Student: The target is a LexA family transcriptional regulator from Pantoea dispersa.

Target sequence: MSSLTGKQQQTLDFIKGYIRANGMAPTMQEIAEGMGWRSPNAAQVHVDALKRKGLVTIRRGVSRGLSVVGGVGIDIPAGWMLVPIEPTEEMMLNKSGCQHHAWDDDKCPMRESRRIIWKHMIEAAPEVGK

Starting minibinder sequence: QNQTDPGNLSPASLNTINAIRRISEKIRRRRYDRRRLRRELRRVLRALAQLSDDEKDLFDDEIMSNIYNIRRMYRRLRR

In silico complex, binder last:
């Protein structure tokens, strides 16, 4: 952490971001492209430096065998947020009053409609980072 | 030493970069004696290892690619 150079930190951040967005490790070519380097050989040297510092591991003979020690965590891109896949009671109720019934939000017939619409929107949502 | 911008390299870094370039050219042209090349590679790699990570952070991607190739050649010649 505090011992990383600027390029080392940027390379690690790129690898983490790539795995979060794509669900798989980048190749050396993809690292080179993302960092603006013309050669995957240069990317390999930087990755080997991260490996020597214990921040990544590389499985030999395996395509996309690069891993980040400790995982990549959750990173929420701009314009995104974490939401429950199943809507909460609060999400199914209109806190500012139902358009049809101002007097009893938990008995509103639109409650089931909100649950169904939420499910369809979640199922249609794009993958994060695409 | 004359430091005119933040990207200027230390004398040790410049000497190491120049050595990397020279030995990379020998390898590319296939003009080397195996035992002499192995000794020269060991010396260059030792010099490289003495540089700080901050110094190596200033190397461009051409030099980094040459480092990769030099390390690979050294491993081959140790056989």
């Amino acid at each position: 952490m505090s011992s990383l150079t600027g390029k080392q930190q940027q390379t690690l951040d790129f690898i983490k971001g790539y795995i979060r967005a794509n669900g798989m490790a980048p190749t050396m070519q993809e690292i080179a492209e993302g960092m603006g380097w013309r050669s995957p050989n240069a990317a390999q040297v930087h990755v080997d430096a991260l490996k020597r510092k214990g921040l990544v591991t590389i499985r030999r003979g395996v395509s996309r065998g690069l891993s980040v020690v400790g995982g990549v965590g959750i990173d929420i891109p701009a314009g995104w947020m974490l939401v429950p896949i199943e809507p909460t009671e609060e999400m199914m109720l209109n806190k500012s009053g139902c358009q049809h019934h101002a007097w009893d939000d938990d008995k509103c017939p639109m409650r089931e409609s909100r649950r169904i619409i939420w499910k369809h929107m979640i199922e249609a949502a794009p993958e994060v980072g695409k | 030493q004359n430091q005119t911008d933040p990207g200027n390299l230390s004398p040790a870094s410049l000497n190491t970069i120049n050595a990397i370039r020279r030995i990379s050219e020998k390898i590319r042209r296939r003009r080397y004696d195996r035992r002499r090349l192995r000794r020269e590679l060991r010396r260059v790699l030792r010099a490289l290892a003495q540089l700080s990570d901050d110094e190596k952070d200033l190397f461009d991607d051409e030099i980094m690619s040459n480092i990769y190739n030099i390390r690979r050649m050294y491993r081959r010649l140790r056989r």

Tutor: All structures and binding outcomes here are computed predictions, and none has been measured.

Student: Is predicted binding lost with Met64Ile+Ser65Gln in the binder?

Tutor: Yes, it declines sharply, so the starting design remains the parent. In the binder's fourth helix, Met64 rests against the target's Ala42 and Val45, while Ser65 grazes its Ser39, Asn41 and Ala42. The variant has no reliable bound pose. Branched isoleucine may fit poorly, or glutamine may need too much room.

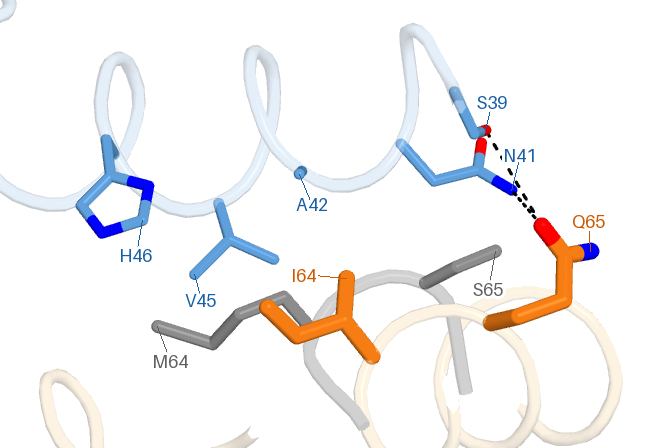
Met64Ile+Ser65Gln, with old side chains gray, new ones orange, and target Ser39, Asn41, Ala42, Val45 and His46 blue. Throughout, dashed lines are the polar contacts of just the one model drawn; the text counts only contacts that most of the models share.

Student: Is Asp57Gln+Tyr68Val+Asn69Arg a predicted improvement or a regression?

Tutor: A large regression, with no convincing placement on the target. The parent's Asp57, in helix 3, hydrogen-bonds to target Thr5 and the backbone of Gly6 and Lys7. Binder Tyr68 lies against target Asn41, Gln44 and Val45, while binder Asn69 only brushes Asn41. Any of these swaps could contribute.

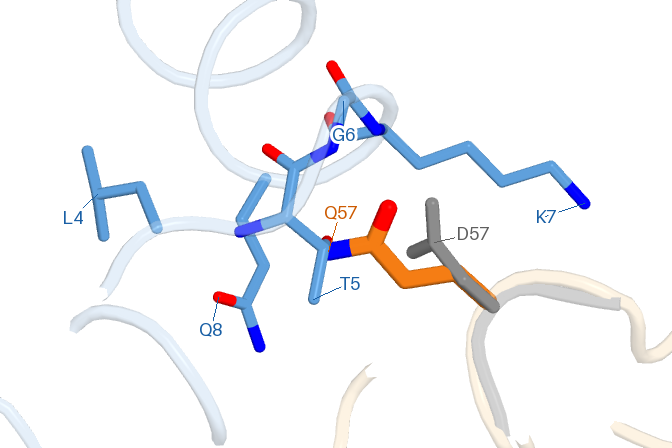
Asp57Gln overlaid on the parent's pose, beside target Thr5, Gly6 and Lys7.

Student: Is Asp53Asn+Ile67Met predicted to strengthen or weaken binding?

Tutor: To weaken it greatly, leaving the pose uncertain. Binder Asp53, in helix 3, hydrogen-bonds to target Gln8 and forms a salt bridge with target Lys53. Asparagine removes the charge, a plausible cause, though binder Ile67, which skims target Val45, changes too.

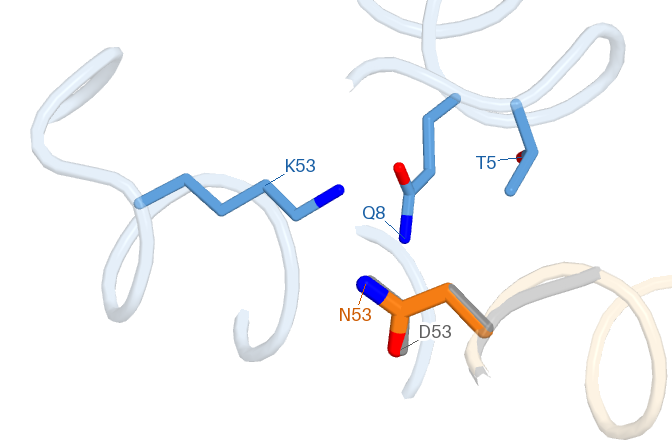
Asp53Asn overlaid on the parent's pose, near target Thr5, Gln8 and Lys53.

Student: Is the computed effect of Phe59Tyr+Arg71Glu on affinity positive, negative, or null?

Tutor: Negative. Binder loop position 59 keeps its backbone hydrogen bond to target Lys7. In helix 4, binder Arg71 sits near the similarly charged target Arg52, but glutamate ends up near target Asp48, perhaps trading one repulsion for another. A new hydrogen bond from binder Ser65 to target Asn41 does not rescue the variant.

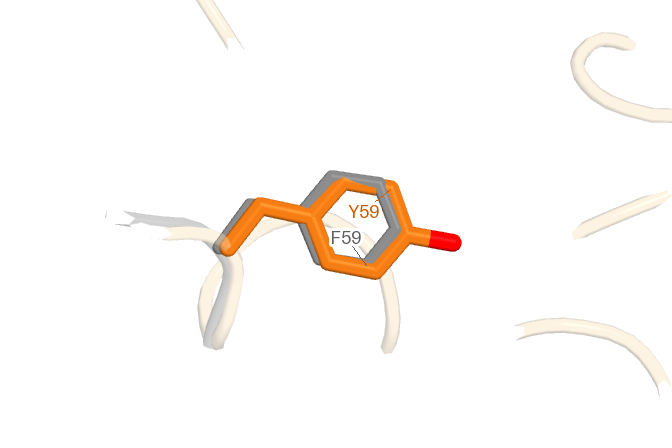
Phe59Tyr, with no target residue near enough to be drawn.

Student: Does modelled binding survive Arg71Ile intact?

Tutor: No, it weakens. Isoleucine removes the positive charge near target Arg52 and makes no lasting contact, while binder Ser65 again gains its bond to target Asn41. These contacts do not explain the decline.

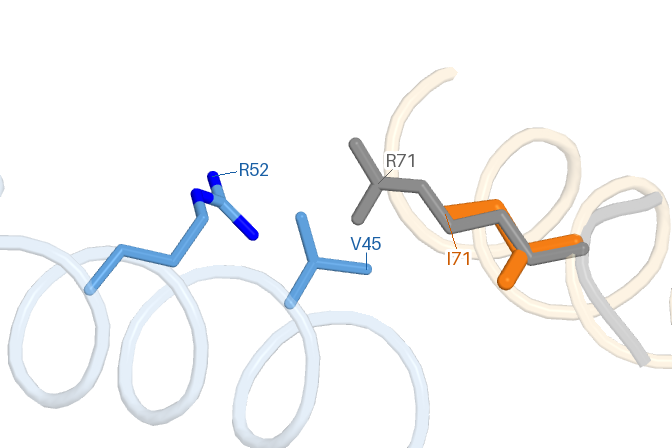
Arg71Ile with target Val45 and Arg52.

Student: If we make Asp57Ser, do we lose predicted affinity?

Tutor: Yes, it falls steeply, and no dependable complex emerges. Aspartate's carboxylate suits the backbone NH groups exposed where a helix begins, as at target Gly6 and Lys7. Serine is shorter and neutral, so it probably cannot cap that helix as well.

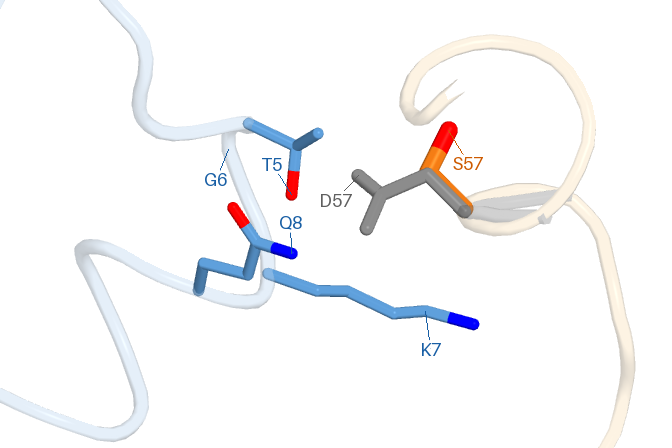
Asp57Ser overlaid on the parent's pose, beside target Thr5 through Gln8.

Student: Is binding expected to be lost with Asp57Val+Glu62Gln+Tyr68Thr?

Tutor: Yes, it declines badly, with no settled pose. Valine's side chain cannot hydrogen-bond to target Thr5 or the nearby backbone, and threonine offers target Asn41, Gln44 and Val45 less surface than tyrosine. Binder Glu62 only grazes target Arg38, but the effects cannot be separated.

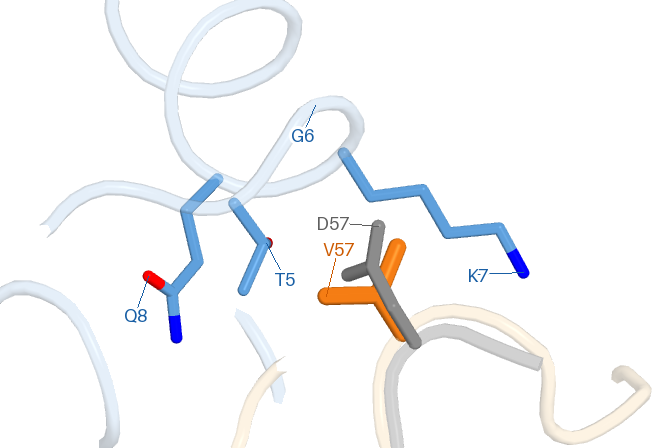
Asp57Val overlaid on the parent's pose, beside target Thr5 through Gln8.

Student: In predicted binding, is Asp53Trp+Asp61Glu+Tyr68Phe an improvement or a regression?

Tutor: A severe regression, without a trustworthy pose. The parent's Asp61, in helix 4, leans on target Trp37 and holds target Arg38 through a salt bridge and a hydrogen bond to its backbone. Glutamate may overreach there, while the binder also loses its charge at 53 and its hydroxyl at 68.

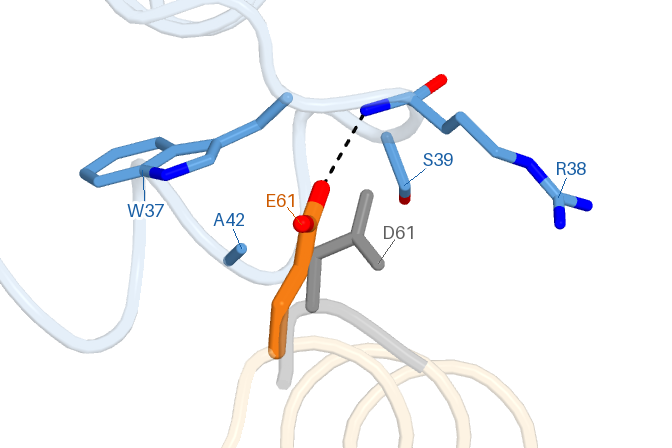
Asp61Glu with target Trp37, Arg38, Ser39 and Ala42.

Student: Is Asp57Tyr+Arg71Tyr predicted to strengthen or weaken binding?

Tutor: To weaken it drastically, with no clear docking position. A bulky ring probably cannot reproduce aspartate's bonds around target Thr5, Gly6 and Lys7. Losing binder Arg71 may add to the cost, as Arg71Ile suggests.

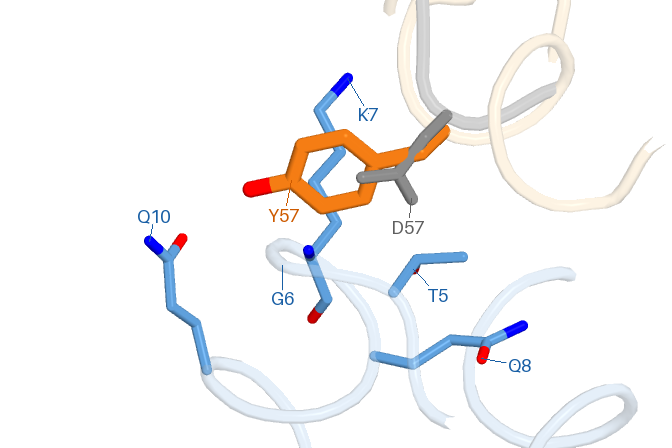
Asp57Tyr overlaid on the parent's pose, near target Thr5 through Gln8 and Gln10.

Student: Is the modelled effect of Lys56Gln+Met64Phe on affinity positive, negative, or null?

Tutor: Positive, and this variant becomes the parent. Binder Phe64 keeps methionine's contacts with target Ala42 and Val45 and also reaches His46. The broad ring may cover that helix face better. Binder position 56, in helix 3, has no stable target contact before or after, though its swap could still contribute.

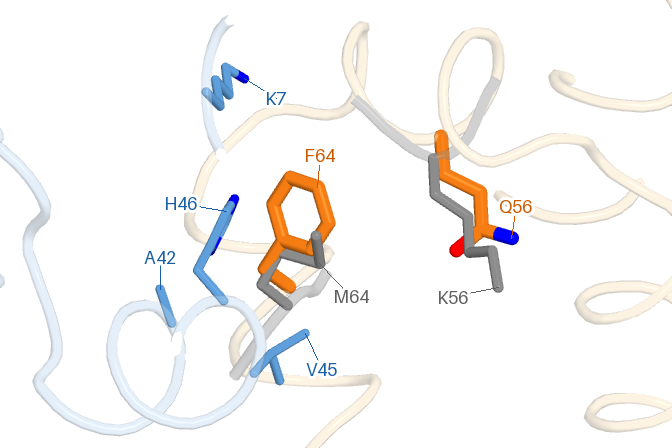
Lys56Gln+Met64Phe with target Lys7, Ala42, Val45 and His46.

Student: Does predicted binding survive Asp57Glu+Tyr68Val intact?

Tutor: No, it weakens greatly, and the pose becomes unreliable. Glutamate keeps the charge, but its extra carbon may misalign the bonds to target Thr5, Gly6 and Lys7. Valine also removes the ring that meets target Asn41 and Gln44 in this parent, so either swap could be responsible.

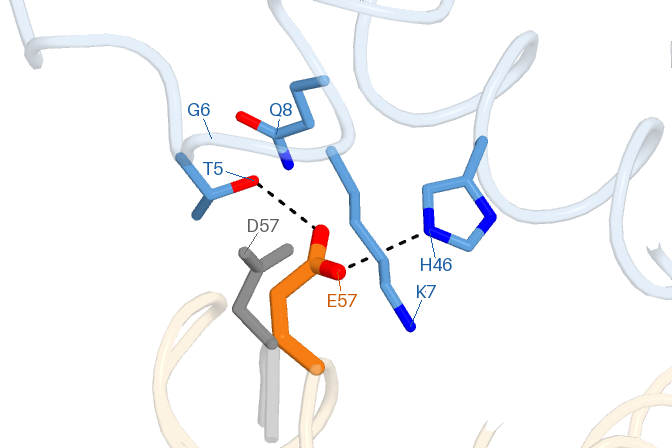
Asp57Glu with target Thr5 through Gln8 and His46.

Student: If we make Asp53Tyr, do we lose computed affinity?

Tutor: Yes, it drops a long way, leaving no credible bound arrangement. In this parent, Asp53 forms a salt bridge with target Lys53. Neutral tyrosine cannot replace that pairing, and its bulk may also interfere.

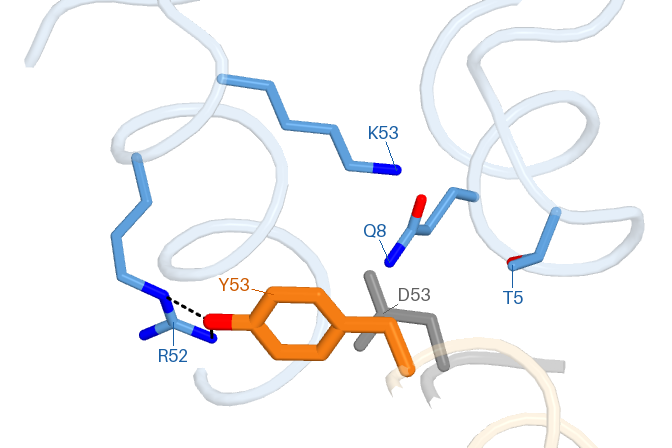
Asp53Tyr with target Thr5, Gln8, Arg52 and Lys53.

Student: Is predicted binding lost with Gln1Ser+Arg29Gly+Ser65Ala?

Tutor: No, it improves, and all three swaps pass into the new parent. Binder positions 1, at the chain's tip, and 29, in helix 1, make no persistent target contact either way. Binder Ala65 brushes target Ser39, Asn41 and Ala42 just as serine does. The contacts leave the gain unexplained.

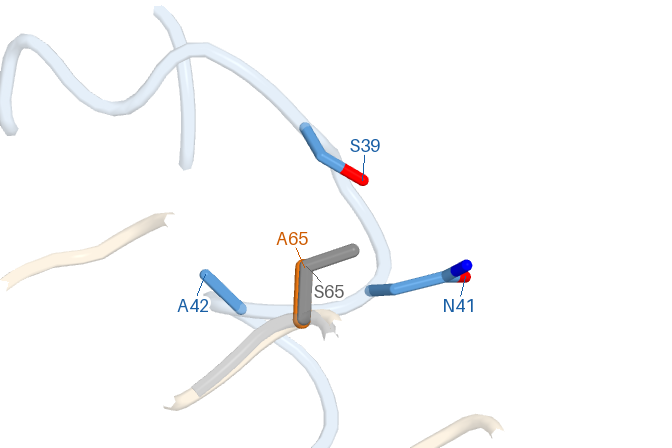
Ser65Ala with target Ser39, Asn41 and Ala42.

Student: Is Asp53Glu a modelled improvement or a regression over that parent?

Tutor: An improvement, and it is carried forward. Binder Glu53 keeps the salt bridge with target Lys53 and recovers the hydrogen bond to target Gln8, present at the start but missing in the parent. Binder Tyr68 also regains contact with target Val45. The same charge on a longer arm seems to suit this spot.

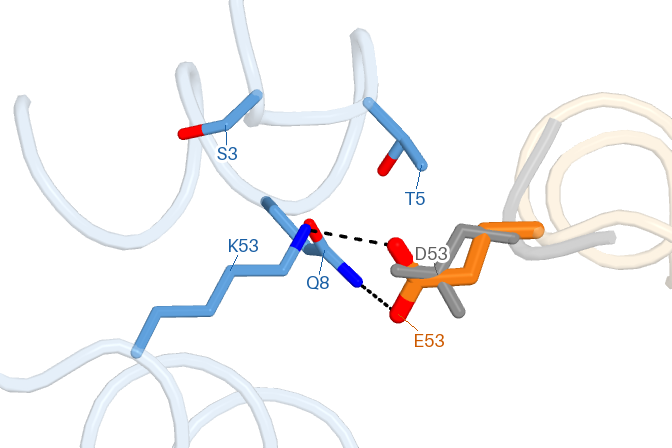
Asp53Glu with target Ser3, Thr5, Gln8 and Lys53.

Student: Is Asp61Asn predicted to strengthen or weaken binding?

Tutor: To weaken it greatly. Asparagine still rests on target Trp37 and gains a hydrogen bond to target His46, but loses the salt bridge to target Arg38 and the bond to its backbone. Since size hardly changes, the negative charge probably matters most.

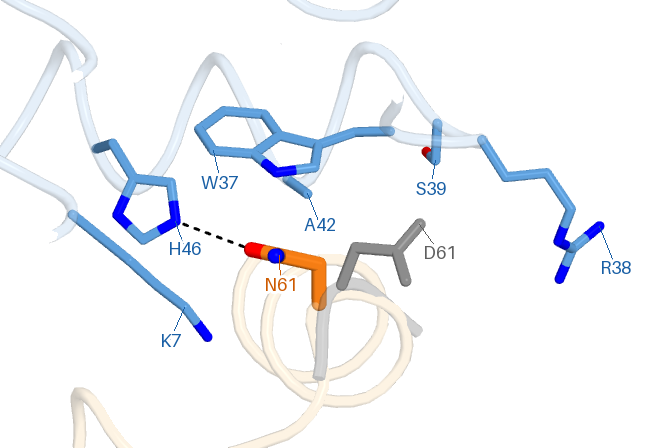
Asp61Asn with target residues including Trp37, Arg38 and His46.

Student: Is the expected effect of Gln3Tyr+Ala65Ile+Tyr68Asn on affinity positive, negative, or null?

Tutor: Strongly negative, with no well-defined complex. Isoleucine may crowd target Ser39, Asn41 and Ala42, and asparagine lacks the ring that covers target Asn41, Gln44 and Val45. Binder Gln3, in a loop, only skims target Arg38. No single swap can be blamed.

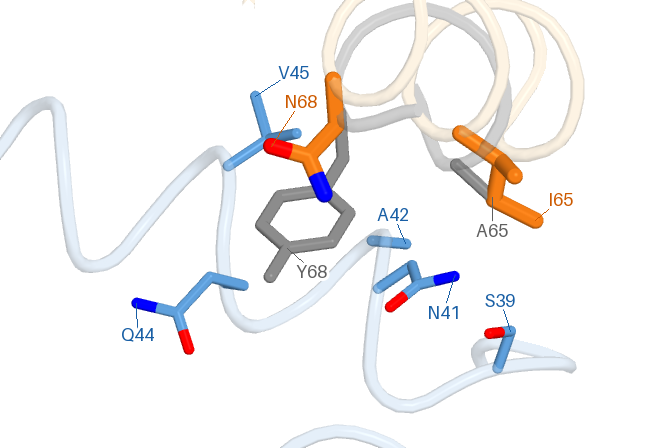
Ala65Ile+Tyr68Asn with target Ser39, Asn41, Ala42, Gln44 and Val45.

Student: Does computed binding survive Ser1Tyr+Asp57Thr intact?

Tutor: No, it weakens severely, and the binder's placement is uncertain. Binder Ser1 has no regular target contact, so suspicion falls on threonine, which lacks aspartate's charge and reach toward target Thr5, Gly6 and Lys7.

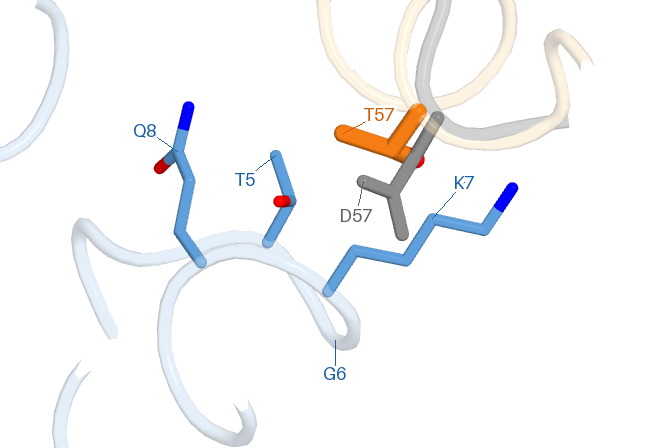
Asp57Thr overlaid on the parent's pose, beside target Thr5 through Gln8.

Student: If we make Ser1Trp+Asp61Lys+Tyr68Leu, do we lose predicted affinity?

Tutor: Yes, a great deal, and no reliable pose remains. Lysine would put a positive charge by target Arg38, and leucine may not match tyrosine's flat fit over target Asn41, Gln44 and Val45. Both seem likelier causes than the swap at the binder's tip.

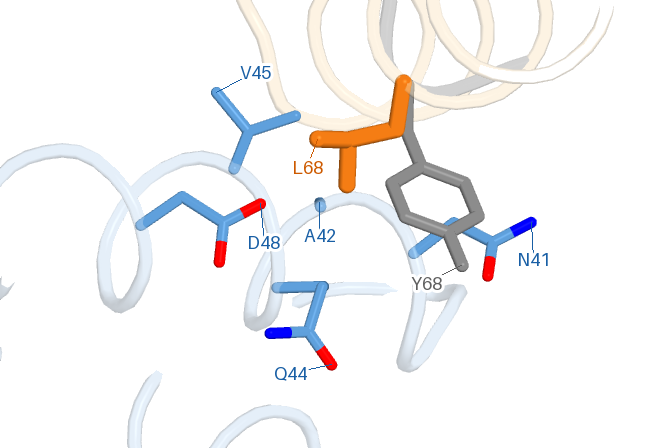
Tyr68Leu overlaid on the parent's pose, near target Asn41, Gln44 and Val45.

Student: Is modelled binding lost with Asp57Tyr+Phe59Gln+Asp61Phe?

Tutor: Yes, it declines steeply, without a convincing pose. Rings replace the carboxylates that engage target Thr5 through Lys7 and Arg38, a likely cause. Binder Phe59 bonds to target Lys7 through its own backbone, so the cost of changing its side chain is less clear.

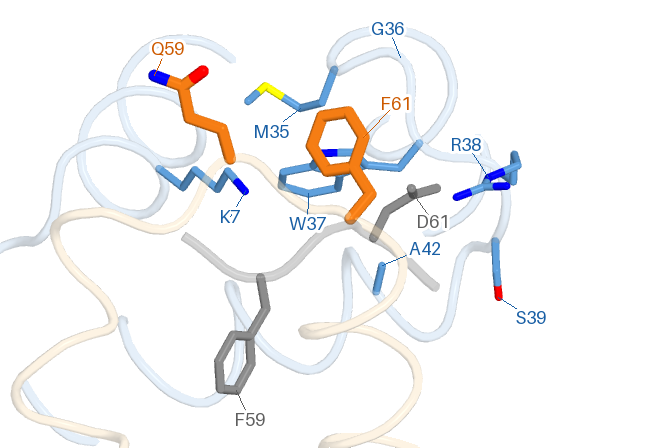
Phe59Gln+Asp61Phe overlaid on the parent's pose, near target Lys7, Trp37 and Arg38.

Student: Which design is best overall?

Tutor: The one carrying Gln1Ser+Arg29Gly+Asp53Glu+Lys56Gln+Met64Phe+Ser65Ala. It is predicted to bind far better than the start, with a confidently modelled interface.

Final sequence: SNQTDPGNLSPASLNTINAIRRISEKIRGRRYDRRRLRRELRRVLRALAQLSEDEQDLFDDEIFANIYNIRRMYRRLRR

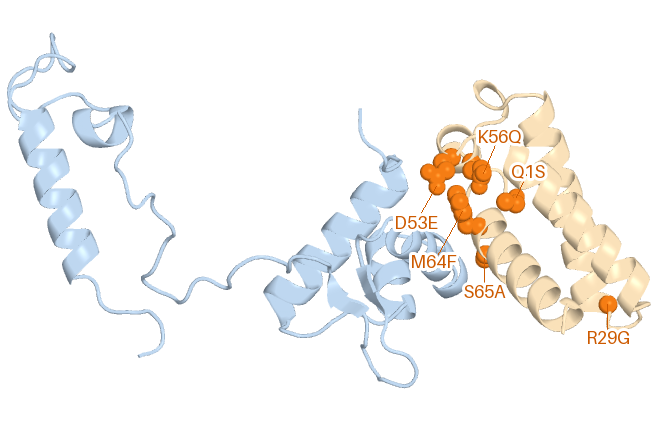
The final complex, with the target pale blue, the binder pale orange, and side chains that differ from the start as orange spheres.

Student: What does this target want from a binder?

Tutor: The predictions favor precisely placed acidic side chains. Binder Asp57 caps the target helix beginning just after Thr5, binder Asp61 meets target Trp37 and Arg38, and binder Glu53 reaches target Gln8 and Lys53. A lone swap to a neutral residue is very costly at each, and glutamate outperforms aspartate at 53.

They also favor the binder's Phe64 over target Ala42, Val45 and His46, its Tyr68 over target Asn41, Gln44 and Val45, and a small residue at 65, although that evidence comes from combined swaps. Hydrogen bonds from the backbone of binder Phe59 to target Lys7, and from binder Asn69 to target Asn41, complete the interface.

The predictions argue against neutralizing those acids and, less certainly, against enlarging binder position 65 or replacing Tyr68. They also favor keeping binder Arg71: despite the like charge on target Arg52, every variant that replaces it fares worse.